Target, a metal-binding protein from Alphaproteobacteria: MMSKRTTFLAGALALLSTTAMAAETVEMFSTSGCGCCIGWMKHLEEAGFEVSNENLAMADLYAKKTGAGLKPGQTSCHTGFVGGYVVEGHVPAAEVKRLLTEKPNAIGLAVPDMPAGSPGMGTSDEPYEVLLVARDGTSTVFARYPK
Starting binder, a nanobody: QVQLQESGGGLVQAGGSLRLSCAASGNIPILIAMGWYRQAPGKERELVASIGMFGYEKYADSVKGRFTISRDNAKNTVYLQMNSLKPEDTAVYYCAAIDNYGGGGNLGNSKLVNYWGQGTQVTVSS

Predicted starting complex, target first:
């Protein structure tokens, strides 16, 4: 009696590790009633971020900005924090994602002022820059808009 | 509901200085930007300088190094220190402000300005 050789083909089950990345949370600080700040928050939420918003008095929001290392020429109406970076003002969600992917040795990004056409500021062809803010407070261009 | 009142205009010799002030009054919301436009005869109104509530300053190229904008948030007042004045600076100067509610915080677009002053004449004689 010859025993049948049962060849078990062990199918290699490739475990596709879908690492569900937790939604990145942006902590946004703004003054009460800031309409453009809410517009920016919605822009980030549509891009897959979770956004928390805390309203501060003007002096306390100013202290957040200076405590993060921002200079007056880099300031806007609101201040965000994400992944250990400051995100000052109306920064496009694509640049926030790029920041978190590249992880530069910097304090974060800034869009100074509230440029027309930046996220939360309506539509415009007016050019604006996203700045990379170095730890010494200097800045360089991270991205130019519109694309 | 917000009134902007300019002061400090007048006649000055070339090379002289003036300090403009603009005080907001009424039921004043948070003014996220304040600044100055000017209009010379036969010309379009142009942005001269703006300042955000956290200190971002912007200047027209023609006034950089000569004019300094500043702001007192407690008094809801914006100032324009104008030094080394030239005859080309002769214009009506208008105070401008943008509030927190409208979502349009860029003073560089005159269509988005919420509040205008009445204007103050600056005349620089040669």
């Amino acid at each position: 009696m010859m025993s049948k050789r049962t060849t078990f083909l062990a199918g290699a089950l490739a475990l596709l590790s879908t690492t569900a990345m937790a939604a990145e949370t942006v902590e946004m600080f703004s003054t009460s009633g800031c309409g453009c700040c809410i517009g920016w928050m919605k822009h980030l939420e549509e891009a897959g971020f979770e956004v928390s918003n805390e309203n501060l008095a003007m002096a306390d929001l100013y202290a957040k900005k200076t405590g993060a290392g921002l200079k007056p020429g880099q300031t806007s109406c609101h201040t965000g924090f994400v992944g250990g970076y400051v995100v000052e003002g109306h920064v496009p969600a694509a640049e926030v994602k790029r920041l978190l992917t590249e992880k530069p040795n910097a304090i974060g990004l800034a869009v100074p002022d509230m440029p027309a056409g930046s996220p939360g500021m309506g539509t415009s062809d007016e050019p604006y820059e996203v700045l990379l803010v170095a730890r010494d407070g200097t800045s360089t261009v991270f991205a130019r808009y519109p694309k | 509901q917000v009134q902007l009142q300019e002061s400090g205009g007048g006649l000055v010799q070339a090379g002289g200085s003036l300090r403009l002030s603009c005080a907001a009054s009424g039921n004043i919301p948070i003014l996220i930007a304040m600044g100055w436009y000017r209009q010379a005869p036969g010309k379009e109104r142009e942005l001269v300088a703006s300042i955000g509530m956290f200190g971002y300053e912007k200047y027209a190229d023609s006034v950089k190094g000569r004019f300094t904008i500043s702001r007192d948030n407690a008094k809801n007042t914006v100032y324009l220190q104008m030094n080394s004045l030239k005859p080309e600076d002769t214009a009506v100067y208008y105070c401008a402000a943008i509030d927190n509610y409208g979502g349009g915080g860029n003073l560089g677009n005159s269509k988005l300005v919420n509040y205008w002053g009445q204007g103050t004449q600056v005349t620089v004689s040669s």

Residues are numbered sequentially along each chain as shown, not by an antibody scheme. The structures and outcomes below are computed, not measured: each effect comes from comparing how a structure prediction model rates the interfaces of two designs. Whether any of these designs binds in reality is unknown.

The site on the target combines loops with exposed helix surface. In the starting design, Phe54 of the binder's CDR2 lies against target residues Met58, Leu61, Tyr62, Lys65, Thr75 and Cys77, while Tyr56 pairs backbone to backbone with Pro72 and packs against Gly73, Pro112 and Asp113. From CDR1, Ile30 meets Thr31 and Ile32 meets Met114. In CDR3, Asn100 hydrogen-bonds to Thr31 and to the backbone of Ser32, and its own backbone pairs with that of Gly35. Each mutant below is compared with the parent, the best design so far.

## Gly52→Ile

For this binder, the CDR2 edit Gly52→Ile is predicted to help binding strongly, and the mutant becomes the parent. Gly52 has no steady contact with the target. Ile52 packs against target residues Thr75, Ser76, Asp113 and Met114. Nearby, Met53 now also reaches Thr31, and the backbone of Tyr56 gains a hydrogen bond to Thr75. The likely reason is that a hydrophobic side chain fills space that glycine leaves empty.

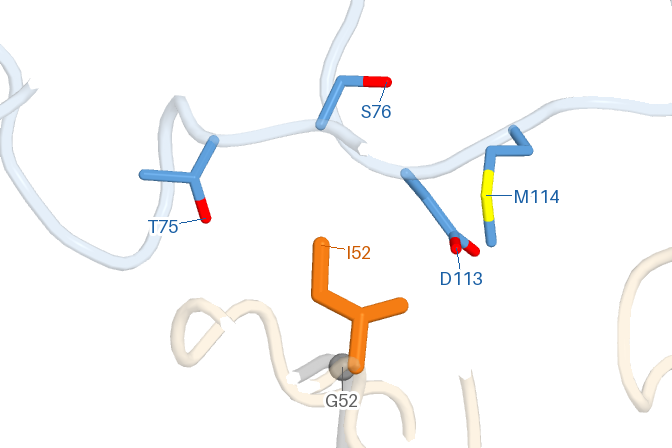
Gly52→Ile beside target residues Thr75, Ser76, Asp113 and Met114, with the old side chain in gray, the new one in orange and the target in blue. The close-ups each come from a single predicted structure, whose polar contacts are dashed; the description keeps to bonds found in a majority of the models.

## Tyr101→Ser

The Tyr101→Ser mutant, altered in CDR3, is predicted to bind about the same as the parent, which is retained. Tyr101 packs against the target's Gly33; the much smaller Ser101 scarcely reaches it. The aromatic ring therefore seems to contribute little here, perhaps because glycine offers it no side chain to pack against.

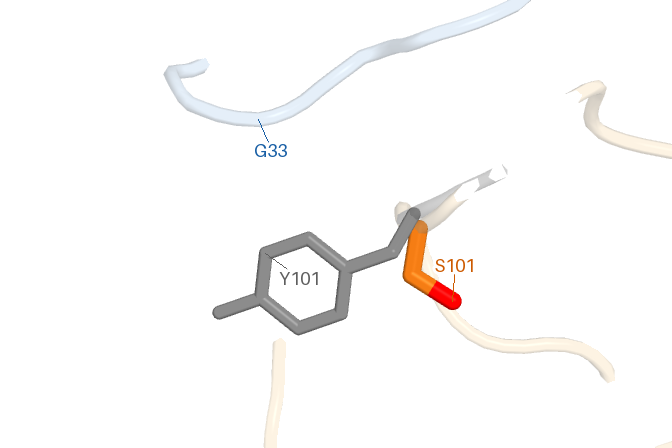
Tyr101→Ser beside target residue Gly33.

## Ile52→Asn

Computed against the parent, Ile52→Asn in CDR2 is strongly negative for predicted binding, and the parent stands. Ile52 rests on Thr75, Ser76, Asp113 and Met114 of the target. With Asn52 the model no longer settles on a trustworthy placement of the binder, so no replacement contacts can be read. A plausible inference is that a polar amide is a poor substitute for hydrophobic packing at this position.

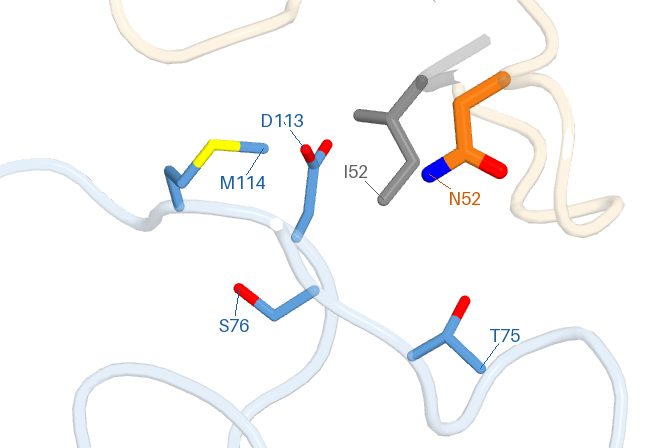
Ile52→Asn beside target residues Thr75, Ser76, Asp113 and Met114.

## Gly105→Tyr

The CDR3 edit Gly105→Tyr may render the binder far less potent than the parent, according to the prediction, and is not carried forward. Gly105 only grazes Met114 and Met121 of the target. Tyr105 packs against Met121, but the neighbouring Asn106 loses its hydrogen bond to the backbone of Met114. The bulky ring probably gains its own contact at the expense of that polar one.

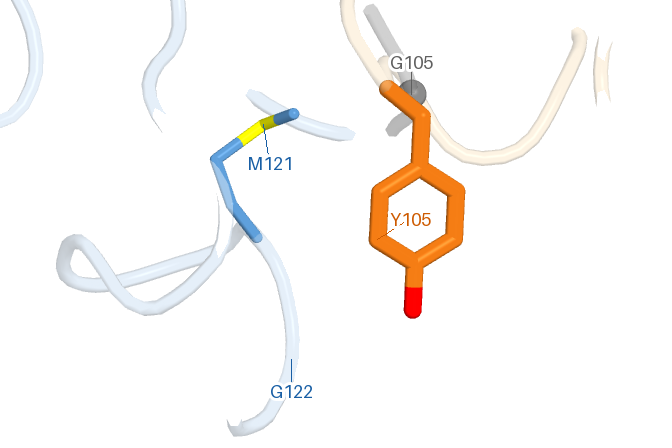
Gly105→Tyr beside target residues Met121 and Gly122.

## Gly104→Arg

For this binder, Gly104→Arg in CDR3 is predicted to help binding, and the mutant replaces the parent. Gly104 makes only marginal contact with Cys36 and Met121 of the target, whereas Arg104 packs against Met121 and Gly122. The gain plausibly comes from the reach of the long side chain, since no acidic partner for its charge appears among the contacts.

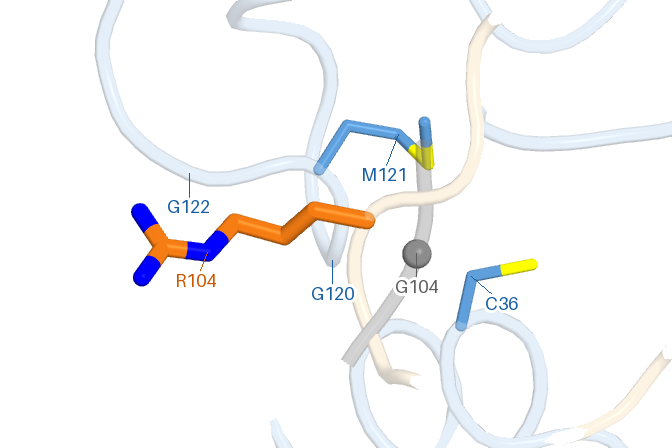
Gly104→Arg beside target residues Cys36, Gly120, Met121 and Gly122.

## Gly103→Tyr

The Gly103→Tyr mutant, also altered in CDR3, is predicted to bind about as well as the parent, which remains in place. Gly103 lies at the edge of contact with Gly35, Cys36, Gly120 and Met121 of the target. Tyr103 packs against Gly35 and Ile38. The contacts do not show why this added packing brings no benefit.

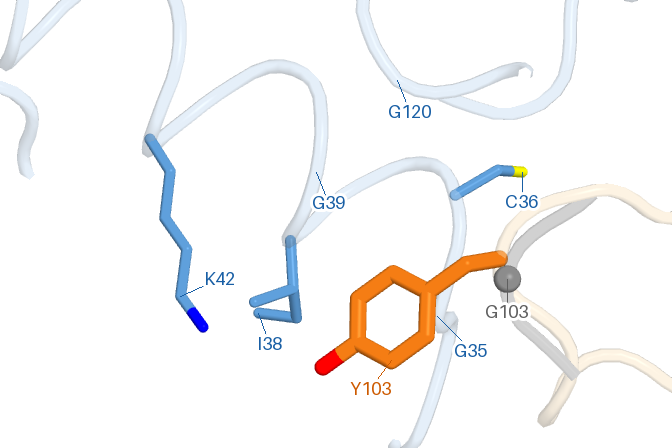
Gly103→Tyr beside target residues Gly35, Cys36, Ile38, Gly39, Lys42 and Gly120.

## Gly102→Ser

Computed against the parent, Gly102→Ser in CDR3 is flat for predicted binding, and the parent is kept. Both the glycine and the serine make only slight contact with the target's Gly35 and Cys36. The small hydroxymethyl group adds no new contact, which is consistent with the unchanged outcome.

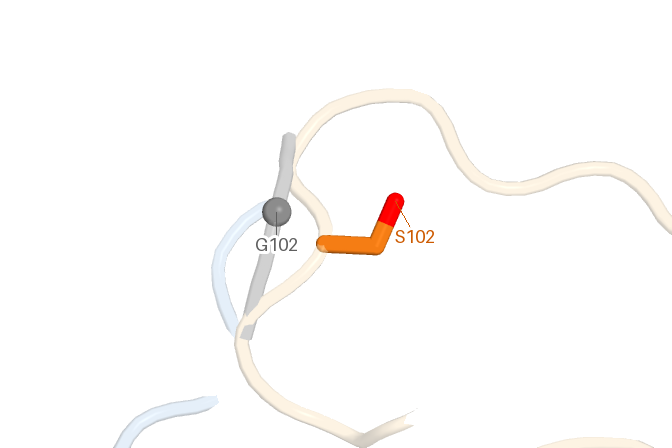
Gly102→Ser, with no target residue close enough to be drawn.

## Ile52→Lys

The CDR2 edit Ile52→Lys may render the binder far less potent than the parent, again as a prediction, and the parent is retained. Ile52 packs against Thr75, Ser76, Asp113 and Met114 of the target; with Lys52 the modelled complex has no reliable arrangement. Although Asp113 is acidic, a nearby opposite charge evidently does not rescue the design. As with asparagine, the loss of a hydrophobic side chain is the likely problem.

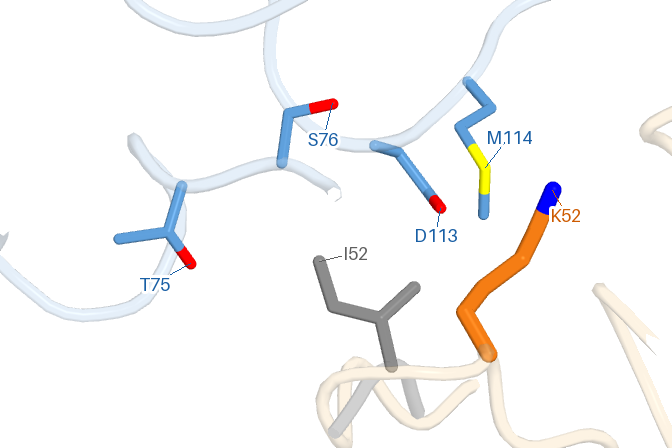
Ile52→Lys beside target residues Thr75, Ser76, Asp113 and Met114.

## Ile32→Thr, Phe54→Tyr, Gly102→Tyr and Arg104→Phe

For this binder, the combination of Ile32→Thr in CDR1, Phe54→Tyr in CDR2, and Gly102→Tyr and Arg104→Phe in CDR3 is predicted to hinder binding severely. The parent stands. In it, Ile32 packs against the target's Cys77 and Met114, Phe54 covers Met58, Leu61, Tyr62, Lys65, Thr75 and Cys77, and Arg104 packs against Met121 and Gly122. Gly102 contributes little. The mutant has no dependable pose, so the damage cannot be assigned to any one edit.

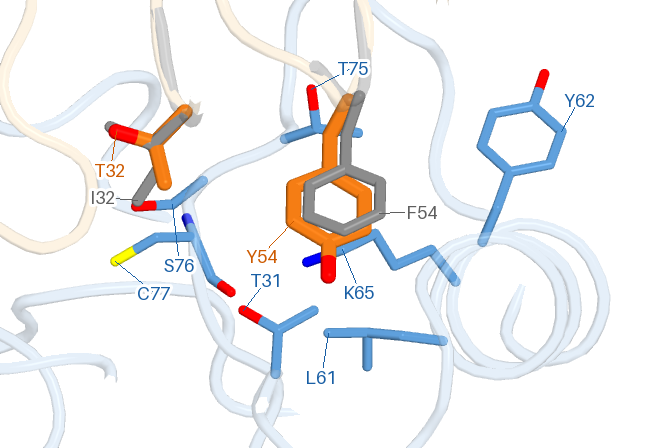
Ile32→Thr and Phe54→Tyr, laid onto the earlier pose, beside target residues Thr31, Leu61, Tyr62, Lys65, Thr75, Ser76 and Cys77.

## Asn106→Leu

The Asn106→Leu mutant, altered in CDR3, is predicted to bind less tightly than the parent, which is kept. The Asn106 side chain hydrogen-bonds to the backbone of the target's Met114. Leu106 cannot do so, and packs against Ala116 and Met121 instead. The new hydrophobic contact apparently does not repay the lost hydrogen bond.

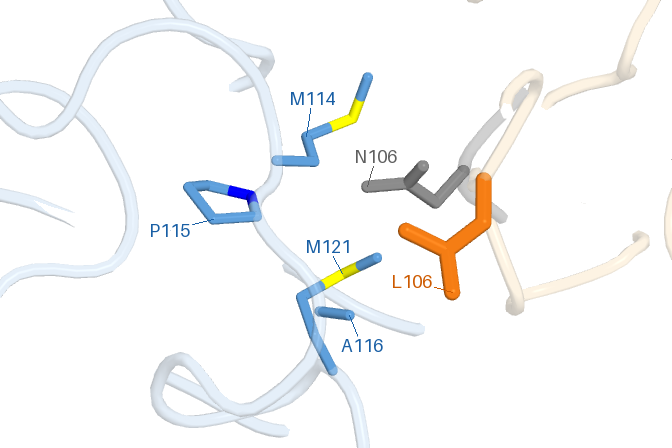
Asn106→Leu beside target residues Met114, Pro115, Ala116 and Met121.

## Ile30→Leu, Tyr56→His, Asn100→Tyr and Arg104→Ile

Computed against the parent, the joint edit of Ile30→Leu in CDR1, Tyr56→His in CDR2, and Asn100→Tyr and Arg104→Ile in CDR3 is strongly negative for predicted binding. It is not carried forward. The parent's Ile30 packs against Thr31 of the target, Tyr56 against Gly73, Pro112 and Asp113, and Arg104 against Met121 and Gly122, while Asn100 hydrogen-bonds to Thr31 and the backbone of Ser32. The mutant's placement is too uncertain to show which of these contacts fails first.

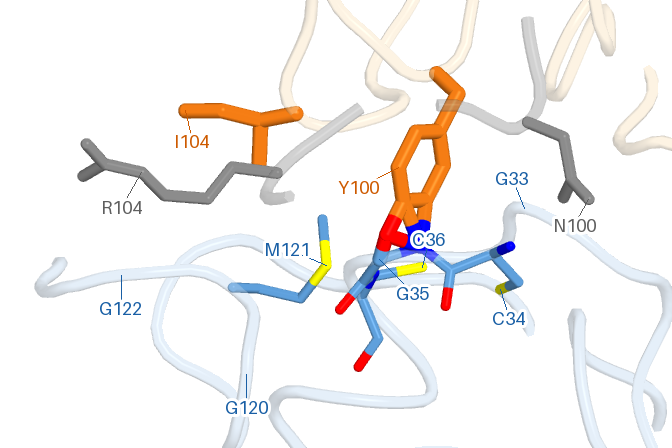
Asn100→Tyr and Arg104→Ile beside target residues Gly33, Cys34, Gly35, Cys36, Gly120, Met121 and Gly122.

## Ala33→Asn, Ile52→Gly, Asn100→Ala and Arg104→Gly

Together, Ala33→Asn in CDR1, Ile52→Gly in CDR2, and Asn100→Ala and Arg104→Gly in CDR3 may render the binder far less potent than the parent, by the same computation. The parent remains. Asn33 gains a hydrogen bond to the target's Asp113, but Gly52 makes no steady contact, Ala100 loses the side-chain hydrogen bonds to Thr31 and Ser32, and Gly104 only brushes Met121. One new polar contact seems unable to offset the combined losses, whose separate shares remain unknown.

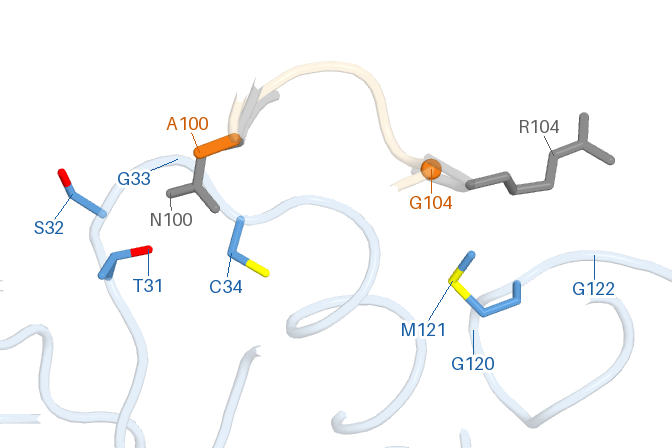
Asn100→Ala and Arg104→Gly beside target residues Thr31, Ser32, Gly33, Cys34, Gly120, Met121 and Gly122.

## Met53→Arg, Phe54→Ile, Tyr56→Thr and Gly105→Ser

For this binder, combining Met53→Arg, Phe54→Ile and Tyr56→Thr in CDR2 with Gly105→Ser in CDR3 is predicted to hinder binding severely, and the parent stands. Its Met53 packs against Thr31 and Met58 of the target, Phe54 spans the helix surface around Leu61 and Tyr62, and Tyr56 packs against Gly73, Pro112 and Asp113. No credible pose survives in the mutant. Disruption of this largely hydrophobic CDR2 patch is a reasonable suspicion, though the edits are not separated.

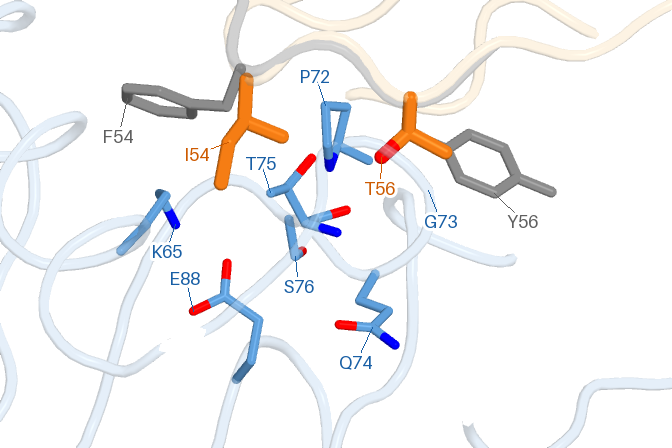
Phe54→Ile and Tyr56→Thr, laid onto the earlier pose, beside target residues Lys65, Pro72, Gly73, Gln74, Thr75, Ser76 and Glu88.

## Gly55→Tyr

The Gly55→Tyr mutant, altered in CDR2, is predicted to bind less tightly than the parent, which is retained. Gly55 hardly meets Pro72 and Thr75 of the target. Tyr55 packs against Tyr62, Lys65 and Thr75 and hydrogen-bonds to the backbone of Ser76. Meanwhile, Phe54 loses Leu61 and Lys65, and Ile52 loses Ser76. The large side chain probably displaces neighbours that already fit well.

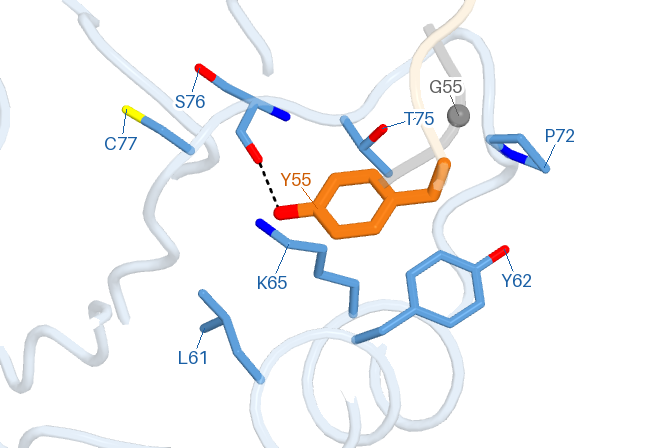
Gly55→Tyr beside target residues Leu61, Tyr62, Lys65, Pro72, Thr75, Ser76 and Cys77.

## Ala33→Asn, Gly102→Ser, Gly105→Pro and Gly108→Asn

Computed against the parent, Ala33→Asn in CDR1 together with Gly102→Ser, Gly105→Pro and Gly108→Asn in CDR3 is positive for predicted binding, and this mutant becomes the parent. Asn33 packs against the target's Met114, Pro105 against Cys36, Met114 and Met121, and Asn108 hydrogen-bonds to Glu126. The backbone of Ser102 pairs with that of Cys36, and the unedited Lys58 forms a salt bridge with Asp113. The added contacts fit the gain, but it belongs to the set, not to any single edit.

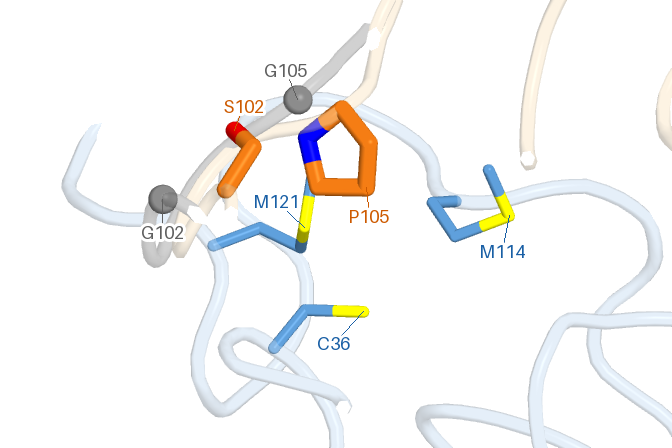
Gly102→Ser and Gly105→Pro beside target residues Cys36, Met114 and Met121.

## Asn100→Val

The CDR3 edit Asn100→Val may render the binder about as potent as the parent, in the model's estimate, and the parent is kept. Asn100 hydrogen-bonds to the backbone of the target's Ser32. Val100 gives this up but packs against Gly33 and Cys34, while the backbone pairing with Gly35 persists. Hydrophobic packing appears to compensate for the lost polar contact.

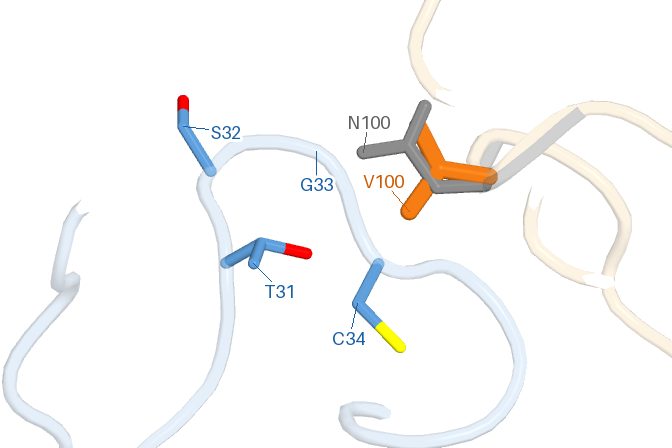
Asn100→Val beside target residues Thr31, Ser32, Gly33 and Cys34.

## The overall best design

The best design is the parent of that last comparison. It carries Ala33→Asn, Gly52→Ile, Gly102→Ser, Gly104→Arg, Gly105→Pro and Gly108→Asn, and is predicted to bind far better than the starting nanobody.

Best binder: QVQLQESGGGLVQAGGSLRLSCAASGNIPILINMGWYRQAPGKERELVASIIMFGYEKYADSVKGRFTISRDNAKNTVYLQMNSLKPEDTAVYYCAAIDNYSGRPNLNNSKLVNYWGQGTQVTVSS

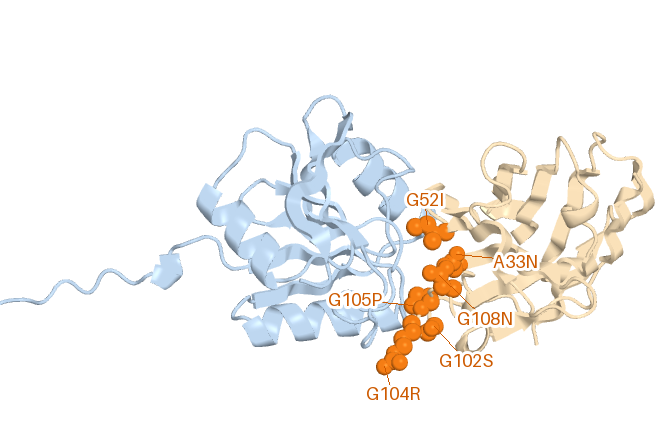
The whole complex, with the target in pale blue, the binder in pale orange and the side chains that differ from the start as orange spheres.

## What this target wants from a binder

The predictions favor a hydrophobic CDR2 centred on position 52. Isoleucine there packs against Thr75, Ser76, Asp113 and Met114 of the target, and glycine, asparagine and lysine all fare far worse in single comparisons. Phe54, Tyr56 and Met53 make broad contacts beside it and are best kept, although they are altered only in combinations. Position 55 should stay small, since tyrosine there disturbs its neighbours.

In CDR3, the predictions favor a long arginine over glycine at position 104, facing Met121; phenylalanine and isoleucine there appear only in failing combinations, so neither is judged alone. Position 106 needs a polar side chain that can hydrogen-bond to the backbone of Met114, as asparagine does and leucine cannot. Position 105 disfavors bulky tyrosine, while compact proline is acceptable within a successful set. Asn33 and Asn108 are promising in that same set but unproven individually, and Asn33 also occurs in a failing one.

Positions 100 to 103 tolerate some change: Asn100→Val, Tyr101→Ser, Gly102→Ser and Gly103→Tyr are each close to neutral. Above all, the predictions advise against polar or charged replacements at position 52, and against large side chains at 55 or 105, where a new contact can cost more than it brings.